Target, a DUF4404 domain-containing protein from Planctomycetota: MSHKELNEALEIVRRELSSNEQLDPTDVARLRSTMEQIETALQHQPQNSESLSENVTSAASSFEQSHPRLTETLGQIADMLQQMGI

Starting nanobody, numbered sequentially along its chain: QVQLVETGGGLVQPGGSLRLSCTASGFIFRFFSMNWVRQAPGKGLEWLSGISGIGTTTYYVDSVKGRFTISRDNAKNTLYLQMNSLQPDDTAVYFCARPSPVRFSLGSSFSYWGQGTQVTVSS

Here is the predicted structure of the unmutated complex.
């Protein structure tokens, strides 16, 4: 698995968050914070015990009823993070 | 580890029915759309049907519409394909598939697949 695929998925999510006015602002803020943590981890190789994959999964649950395509992209991100051990 | 396991194939006569199952593990099943594809002897892969993650929307290729029914049980992490009115042209290995992480890159974005289950329709 390459960081290229993960970065492409993150960019798709970022675009959706910027353009979709139907999203709950609190859910958006939580997801943006998680995405920033992922981007930082990719540059610094973090070793903390908190799972970014689990954080993405938790954030994605807020969208599973209303935004199935966003949920699927977030699930793919969670899988990639889990394969990377973060 | 994403893992998909297909079962339920077998030998049936023309006009017969089979129900295929696909058990998923290693990912949050309800987050993903799921698909059935098949590969007939000497042929490439053919997409047959898809279903949304929560199961509310289904899709079919025209050749199976009305004969095949896709469904899922998210509590059991299981995808199903009910196949009715089977004909010899339906003979193939059937796979369940999950979308890959890179949905726009065809060369590196293969869906996750199981090992497949053989369906043979012969008199």
């Amino acid at each position: 698995m390459s960081h290229k695929e993960l970065n492409e998925a993150l960019e798709i999510v970022r675009r959706e968050l910027s353009s979709n006015e139907q999203l709950d602002p609190t859910d958006v803020a939580r997801l943006r914070s998680t995405m920033e943590q992922i981007e930082t981890a990719l540059q610094h190789q973090p070793q903390n015990s908190e799972s970014l994959s689990e954080n993405v999964t938790s954030a994605a649950s807020s969208f599973e009823q209303s935004h199935p395509r966003l949920t699927e992209t977030l699930g793919q991100i969670a899988d990639m993070l889990q394969q990377m051990g973060i | 580890q994403v893992q998909l396991v297909e079962t339920g194939g077998g030998l049936v006569q023309p006009g017969g029915s089979l129900r295929l199952s696909c058990t998923a593990s290693g990912f949050i099943f309800r987050f993903f759309s799921m698909n059935w594809v098949r590969q007939a002897p000497g042929k490439g892969l053919e997409w047959l049907s898809g279903i949304s993650g929560i199961g509310t929307t289904t899709y079919y290729v025209d050749s199976v519409k009305g004969r095949f029914t896709i469904s899922r049980d998210n509590a059991k992490n299981t995808l199903y394909l009910q196949m009715n009115s089977l004909q010899p042209d339906d003979t193939a290995v059937y796979f369940c598939a999950r979308p890959s992480p890179v949905r726009f890159s065809l060369g590196s974005s293969f869906s996750y697949w199981g090992q497949g289950t053989q369906v043979t329709v012969s008199s």

All structures and binding effects here are predicted by computation, not measured in a laboratory.

## Step 1: Positions 32, 98 and 112

Problem: The binder's Phe32 rests against target Glu72, Gly75 and Gln76, its Arg98 forms a salt bridge with target Asp79, and its Tyr112 hydrogen-bonds to target Gln83. What does F32K/R98H/Y112T do?

Solution: Predicted binding is greatly reduced, and the starting design remains the running best. No reliable binding arrangement emerges, and the three replacements cannot be judged separately.

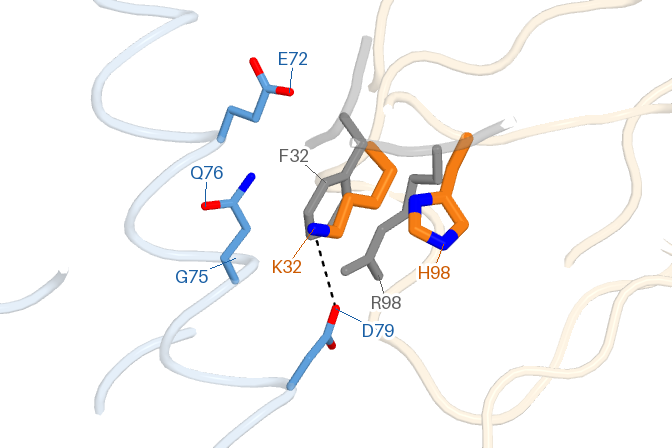
F32K and R98H near target Glu72, Gly75, Gln76 and Asp79, with old side chains gray, new ones orange and target residues blue. In every panel, a dashed line is a polar contact in that particular model; the discussion ignores those that don't recur across predictions.

## Step 2: Positions 32, 33 and 100

Problem: Beside Phe32, binder Ser33 hydrogen-bonds to target Glu72 through both backbone and side chain, while the binder's Ser100 backbone bonds to target Gln76. How does F32W/S33G/S100I fare?

Solution: The combination is predicted to be very damaging, leaving the nanobody's placement uncertain. Tryptophan may crowd the target helix, and glycine lacks serine's bonding hydroxyl.

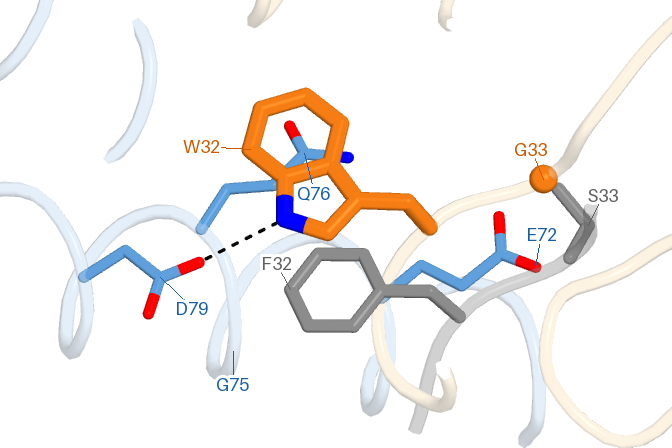
F32W and S33G beside target Glu72, Gly75, Gln76 and Asp79.

## Step 3: Position 98

Problem: Binder Arg98, in CDR3, pairs with target Asp79. What follows from R98H alone?

Solution: Predicted binding is reduced. His98 makes no lasting contact, and binder Pro99 loses its packing against target Glu72. Shorter and mostly uncharged, histidine probably cannot replace the salt bridge.

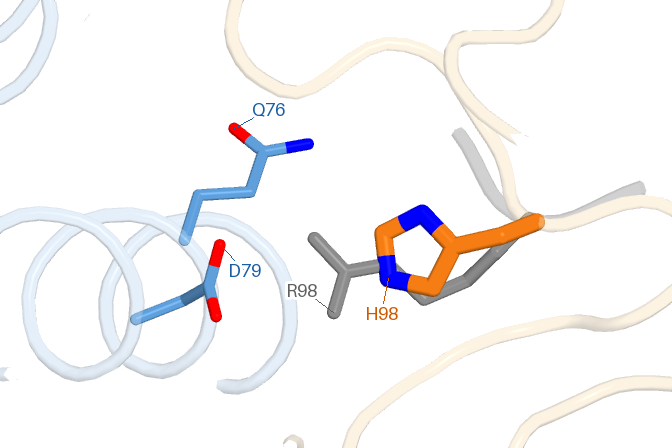
R98H with target Gln76 and Asp79.

## Step 4: Position 100

Problem: Binder Ser100 meets target Gln76 through a backbone hydrogen bond. What is the effect of S100D?

Solution: The modelled interface improves, and S100D enters the running best. Asp100 only grazes target Gln76, but binder Arg30 and Arg98 gain hydrogen bonds to target Ser61 and Gln76, respectively. Binder Pro101 also takes over from Pro99 against target Glu72. The benefit seems indirect, perhaps a resettling of CDR3.

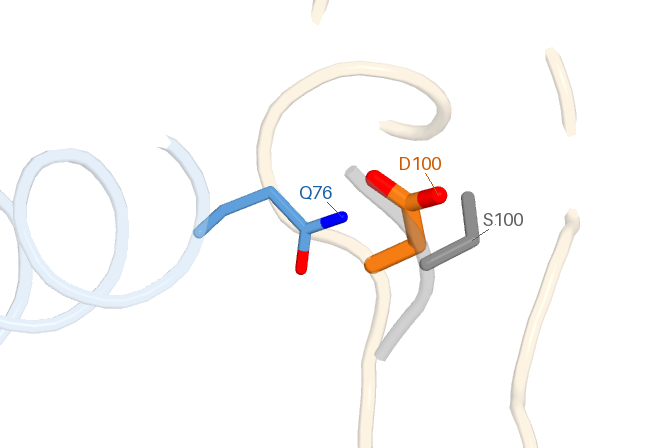
S100D next to target Gln76.

## Step 5: Positions 31, 33 and 98

Problem: Binder Phe31 lies among target Thr57, Ala60, Ser61, Glu64 and Thr71. Binder Ser33 holds target Glu72, and binder Arg98 engages target Gln76 and Asp79. What happens with F31L/S33K/R98S?

Solution: The set is computed to be highly unfavorable, with no dependable model of the complex. Removing an aromatic ring, a hydroxyl and a salt bridge together probably strips away too much support.

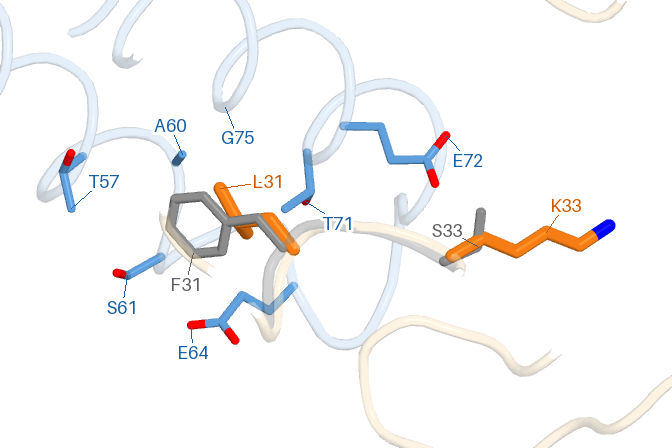
F31L and S33K overlaid on the earlier pose, near target Thr57, Ala60, Glu64, Thr71 and Glu72.

## Step 6: Positions 26, 31 and 99

Problem: Binder Gly26 brushes target Asp79, binder Pro99 brushes target Glu72 and Gln76, and binder Phe31 fills the patch around target Ala60. What does G26H/F31Y/P99R bring?

Solution: The modelled interface deteriorates. Tyr31 keeps most of the packing and hydrogen-bonds to the backbone of target Thr57, His26 has no stable partner, and Arg99 skims target Glu72. Contacts with target Gln76 rearrange, and the hydrogen bonds gained in step 4 disappear, which may outweigh the additions.

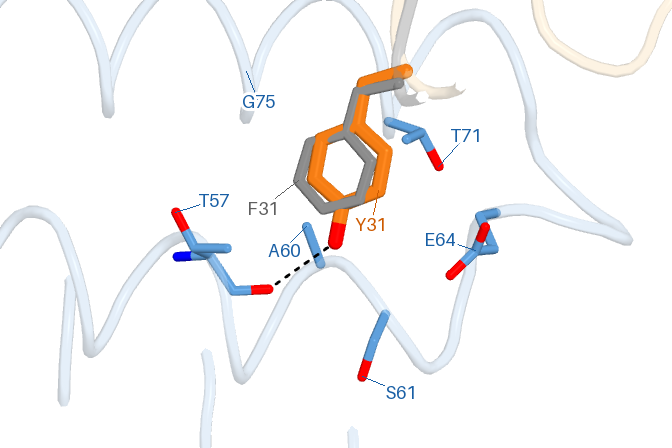
F31Y among target Thr57, Ala60, Ser61, Glu64 and Thr71.

## Step 7: Position 109

Problem: Binder Ser109 sits in CDR3 without a consistent target contact. Does S109G matter?

Solution: Predicted binding is essentially unchanged, and the running best keeps serine. Gly109 is equally detached, which probably explains the tolerance, although binder Leu106 loses its packing against target Glu8.

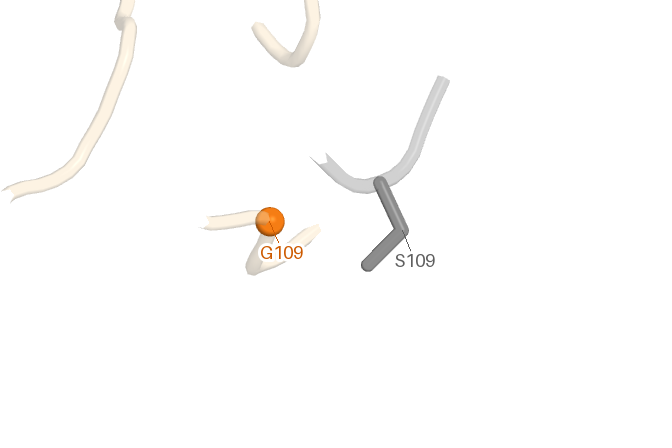
S109G with the old binder overlaid on the new pose and no target residue near enough to draw.

## Step 8: Position 32

Problem: Binder Phe32, in CDR1, now lies against target Glu72 and Gly75. How does F32V compare?

Solution: Predicted binding is sharply reduced, and the nanobody cannot be placed reliably. A glycine leaves a shallow hollow on a helix, and a flat ring probably covers the one at target Gly75 better than short, branched valine.

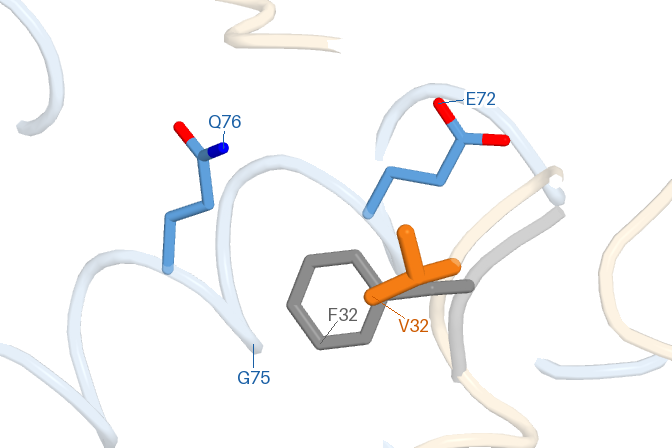
F32V facing target Glu72, Gly75 and Gln76.

## Step 9: Positions 32, 54 and 106

Problem: Binder Phe32 covers target Glu72 and Gly75, binder Ile54 grazes target Glu64 and Gln65, and binder Leu106 leans on target Glu8. What comes of F32W/I54G/L106P?

Solution: It is predicted to be severely damaging and yields no trustworthy pose. All three replacements could contribute, but every variant tried without Phe32 fares badly, suggesting a site suited to that ring's size.

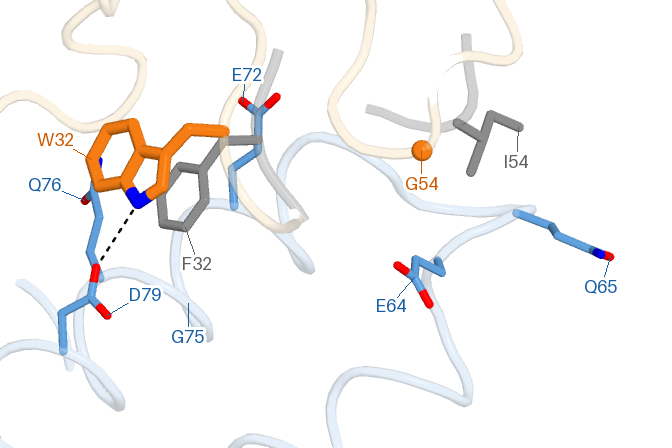
F32W and I54G with target Glu64, Gln65, Glu72, Gly75 and Gln76.

## Step 10: Positions 30, 33 and 103

Problem: Binder Arg30 bonds to target Ser61 and forms a salt bridge with target Glu64. Binder Ser33 bonds to target Glu72, and binder Arg103 pairs with target Glu5. What does R30N/S33D/R103N do?

Solution: Predicted binding is greatly reduced, with no clear docking position. Charge is a plausible cause: two positive side chains leave an acidic surface, and a negative one arrives where target Glu72 could repel it.

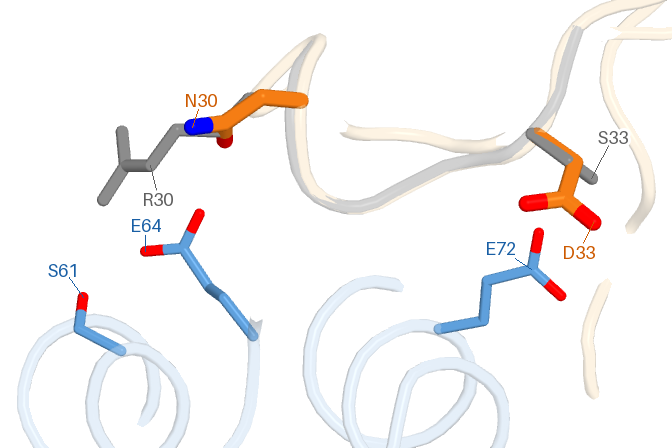
R30N and S33D superimposed on the earlier pose, with target Ser61, Glu64 and Glu72.

## Step 11: Position 101

Problem: Binder Pro101 nestles against target Glu72, Thr73 and Gln76. What is the result of P101G?

Solution: This replacement is computed to be strongly unfavorable, and no convincing complex forms. Glycine offers no side chain for packing and probably loosens CDR3 as well.

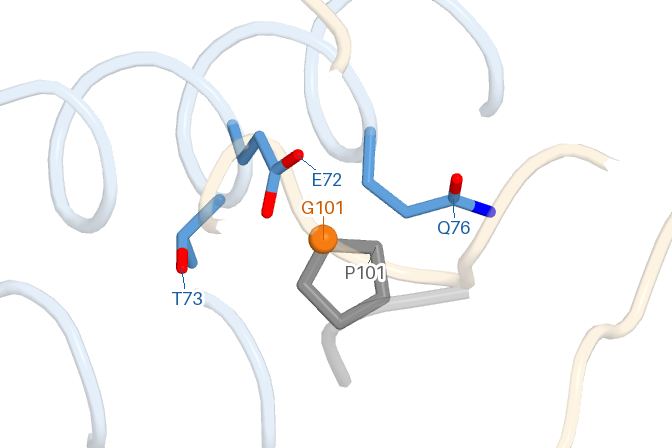
P101G laid over the earlier pose, with target Glu72, Thr73 and Gln76.

## Step 12: Positions 99, 100 and 101

Problem: Binder Pro99 lightly touches target Glu72 and Gln76, binder Asp100 grazes the latter, and binder Pro101 packs against both and target Thr73. How does P99R/D100N/P101V fare?

Solution: Predicted binding is improved, and all three join the running best. Asn100 hydrogen-bonds to target Glu5 and Gln76, and binder Val102 gains packing against that glutamate. Val101 keeps proline's contacts and adds a backbone bond to target Gln76, plausibly through the amide hydrogen that proline lacks.

These gains apparently outweigh placing Arg99 near the like-charged target Arg69. Also lost are binder Phe31's contact with target Glu64, binder Ser33's backbone bond to target Glu72, and binder Arg98's bond to target Gln76.

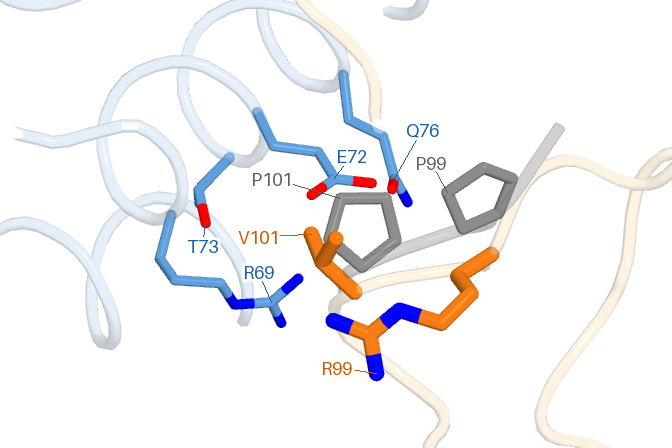
P101V and P99R beside target Arg69, Glu72, Thr73 and Gln76.

## Step 13: Positions 28, 105 and 109

Problem: Binder Ile28 rests on target Thr57, while binder Ser105 and Ser109 have no regular partners. What does I28T/S105D/S109G change?

Solution: The set is predicted to be tolerated, without clear gain, and is not carried forward. Thr28 only skims target Thr57 and Asp79, and Asp105 and Gly109 stay unengaged. Binder Ser33 regains its backbone bond to target Glu72, perhaps offsetting the lighter packing.

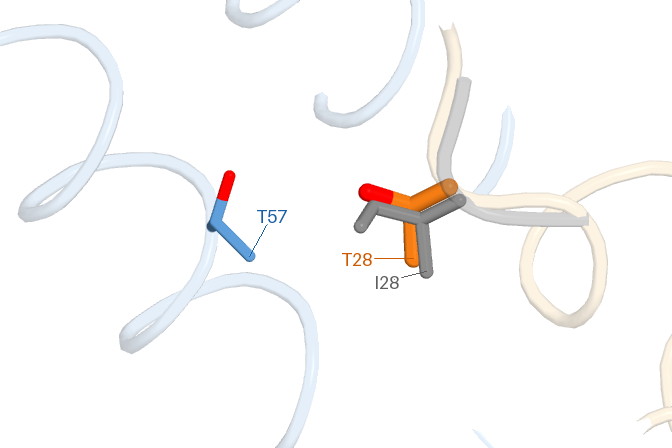
I28T near target Thr57.

## Step 14: Positions 28, 54 and 104

Problem: Binder Ile28 and Ile54 now lie against target Thr57 and Gln65, respectively, and binder Phe104 has no lasting contact. What happens with I28T/I54S/F104P?

Solution: The combination is predicted to be advantageous and becomes the running best. Thr28 grazes target Thr57, while Ser54 and Pro104 have no stable partners, so their own contacts do not explain the gain. The loops may sit better: binder Phe31 and Val102 pack against target Glu64 and Gln76, respectively, and binder Ser33 recovers its backbone bond to target Glu72.

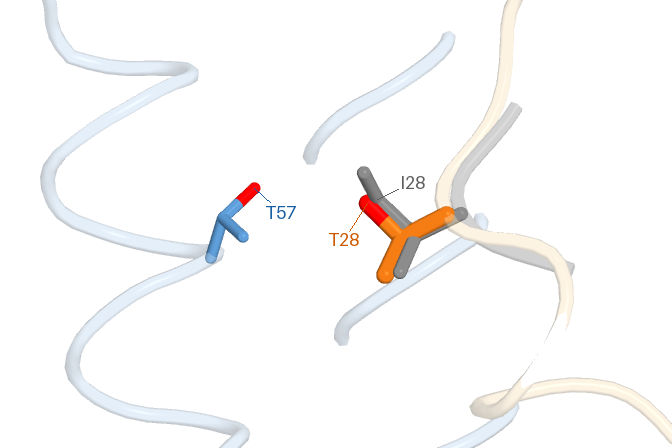
I28T alongside target Thr57.

## Step 15: Positions 33, 101 and 103

Problem: Binder Ser33 bonds to target Glu72, and binder Val101 meets target Glu72, Thr73 and Gln76. Binder Arg103 lies along target Glu5 and pairs with target Glu8. What follows from S33N/V101I/R103N?

Solution: The modelled interface deteriorates. Ile101 preserves valine's contacts, but Asn33 keeps only packing and the backbone bond to target Glu72. Asn103 disengages, and binder Val102 loses target Gln76. The missing side-chain hydrogen bond and salt bridge are the likelier causes.

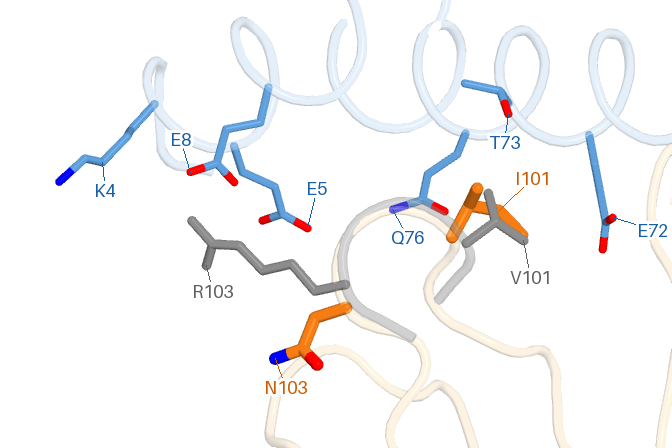
V101I and R103N with target Glu5, Glu8, Glu72, Thr73 and Gln76.

## Step 16: Positions 26, 31 and 101

Problem: Binder Gly26 brushes target Asp79 and Gln82, while binder Phe31 and Val101 fill the patches around target Ala60 and Thr73, respectively. How does G26S/F31L/V101H compare?

Solution: Predicted binding is sharply reduced. Ser26 makes no lasting contact, and Leu31 loses target Thr57 and Ser61. His101 gains a hydrogen bond to target Glu72 but stops packing against target Thr73 and Gln76. A poorer fit at either patch could be responsible.

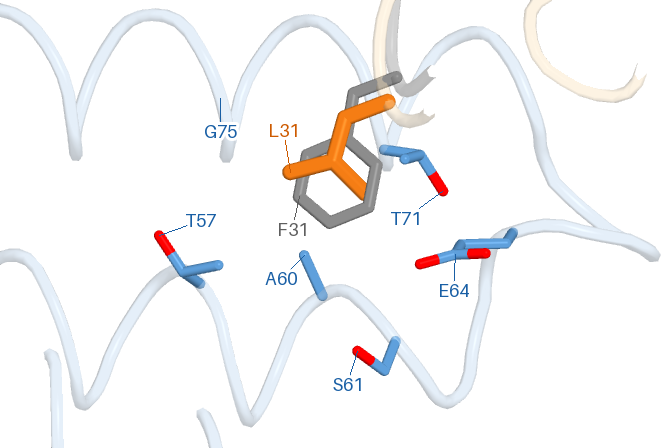
F31L among target Thr57, Ala60, Ser61, Glu64 and Thr71.

## Step 17: Position 31

Problem: Binder Phe31 contacts target Thr57, Ala60, Ser61, Glu64 and Thr71. What does F31R do alone?

Solution: It is computed to be highly unfavorable, leaving the binding position unresolved. The methyl groups lining this patch probably suit a nonpolar ring much better than a flexible, charged side chain.

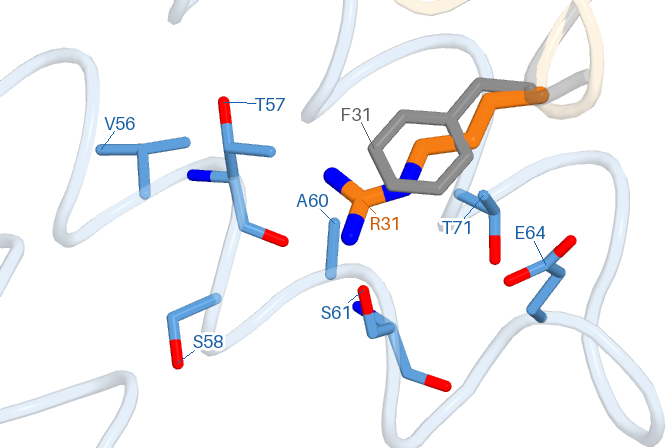
F31R overlaid on the earlier pose, near target Thr57, Ala60, Ser61, Glu64 and Thr71.

## What the target wants

The best design overall comes from step 14 and carries I28T/I54S/P99R/D100N/P101V/F104P. Its predicted binding is greatly improved over the start, and its interface is modelled with confidence.

Final sequence: QVQLVETGGGLVQPGGSLRLSCTASGFTFRFFSMNWVRQAPGKGLEWLSGISGSGTTTYYVDSVKGRFTISRDNAKNTLYLQMNSLQPDDTAVYFCARRNVVRPSLGSSFSYWGQGTQVTVSS

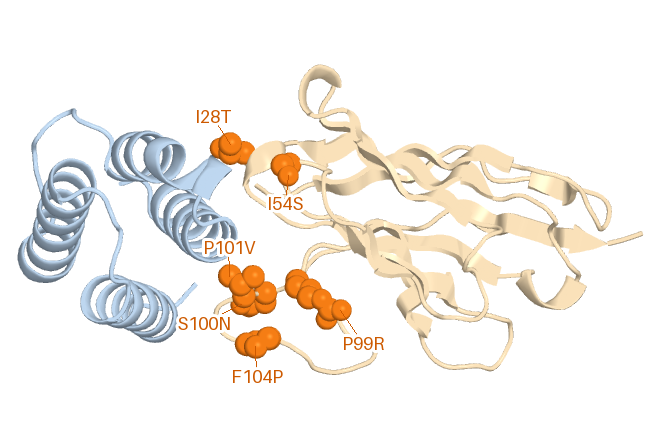
The whole final complex, with the target pale blue, the binder pale orange and side chains that differ from the start as orange spheres.

On this acidic, helical surface, the predictions favor nonpolar packing flanked by positive charges. In the binder's CDR1, they favor Phe31 against target Thr57, Ala60 and Thr71, Phe32 over target Gly75, and the small hydroxyl of Ser33 at target Glu72. In CDR3, they favor polar Asn100 linking target Glu5 and Gln76, a compact nonpolar residue such as Val101 against target Thr73, and Val102 against target Glu8, Ala9 and Gln76. Binder Arg30, Arg98 and Arg103 supply salt bridges to target Glu64, Asp79 and Glu8, respectively.

Single replacements argue against arginine at binder position 31, valine at 32, histidine at 98 and glycine at 101. With less certainty, because those replacements came in groups, the predictions also discourage leucine or tyrosine at 31, tryptophan or lysine at 32, histidine at 101, and giving up the binder's Arg30, Ser33 or Arg103.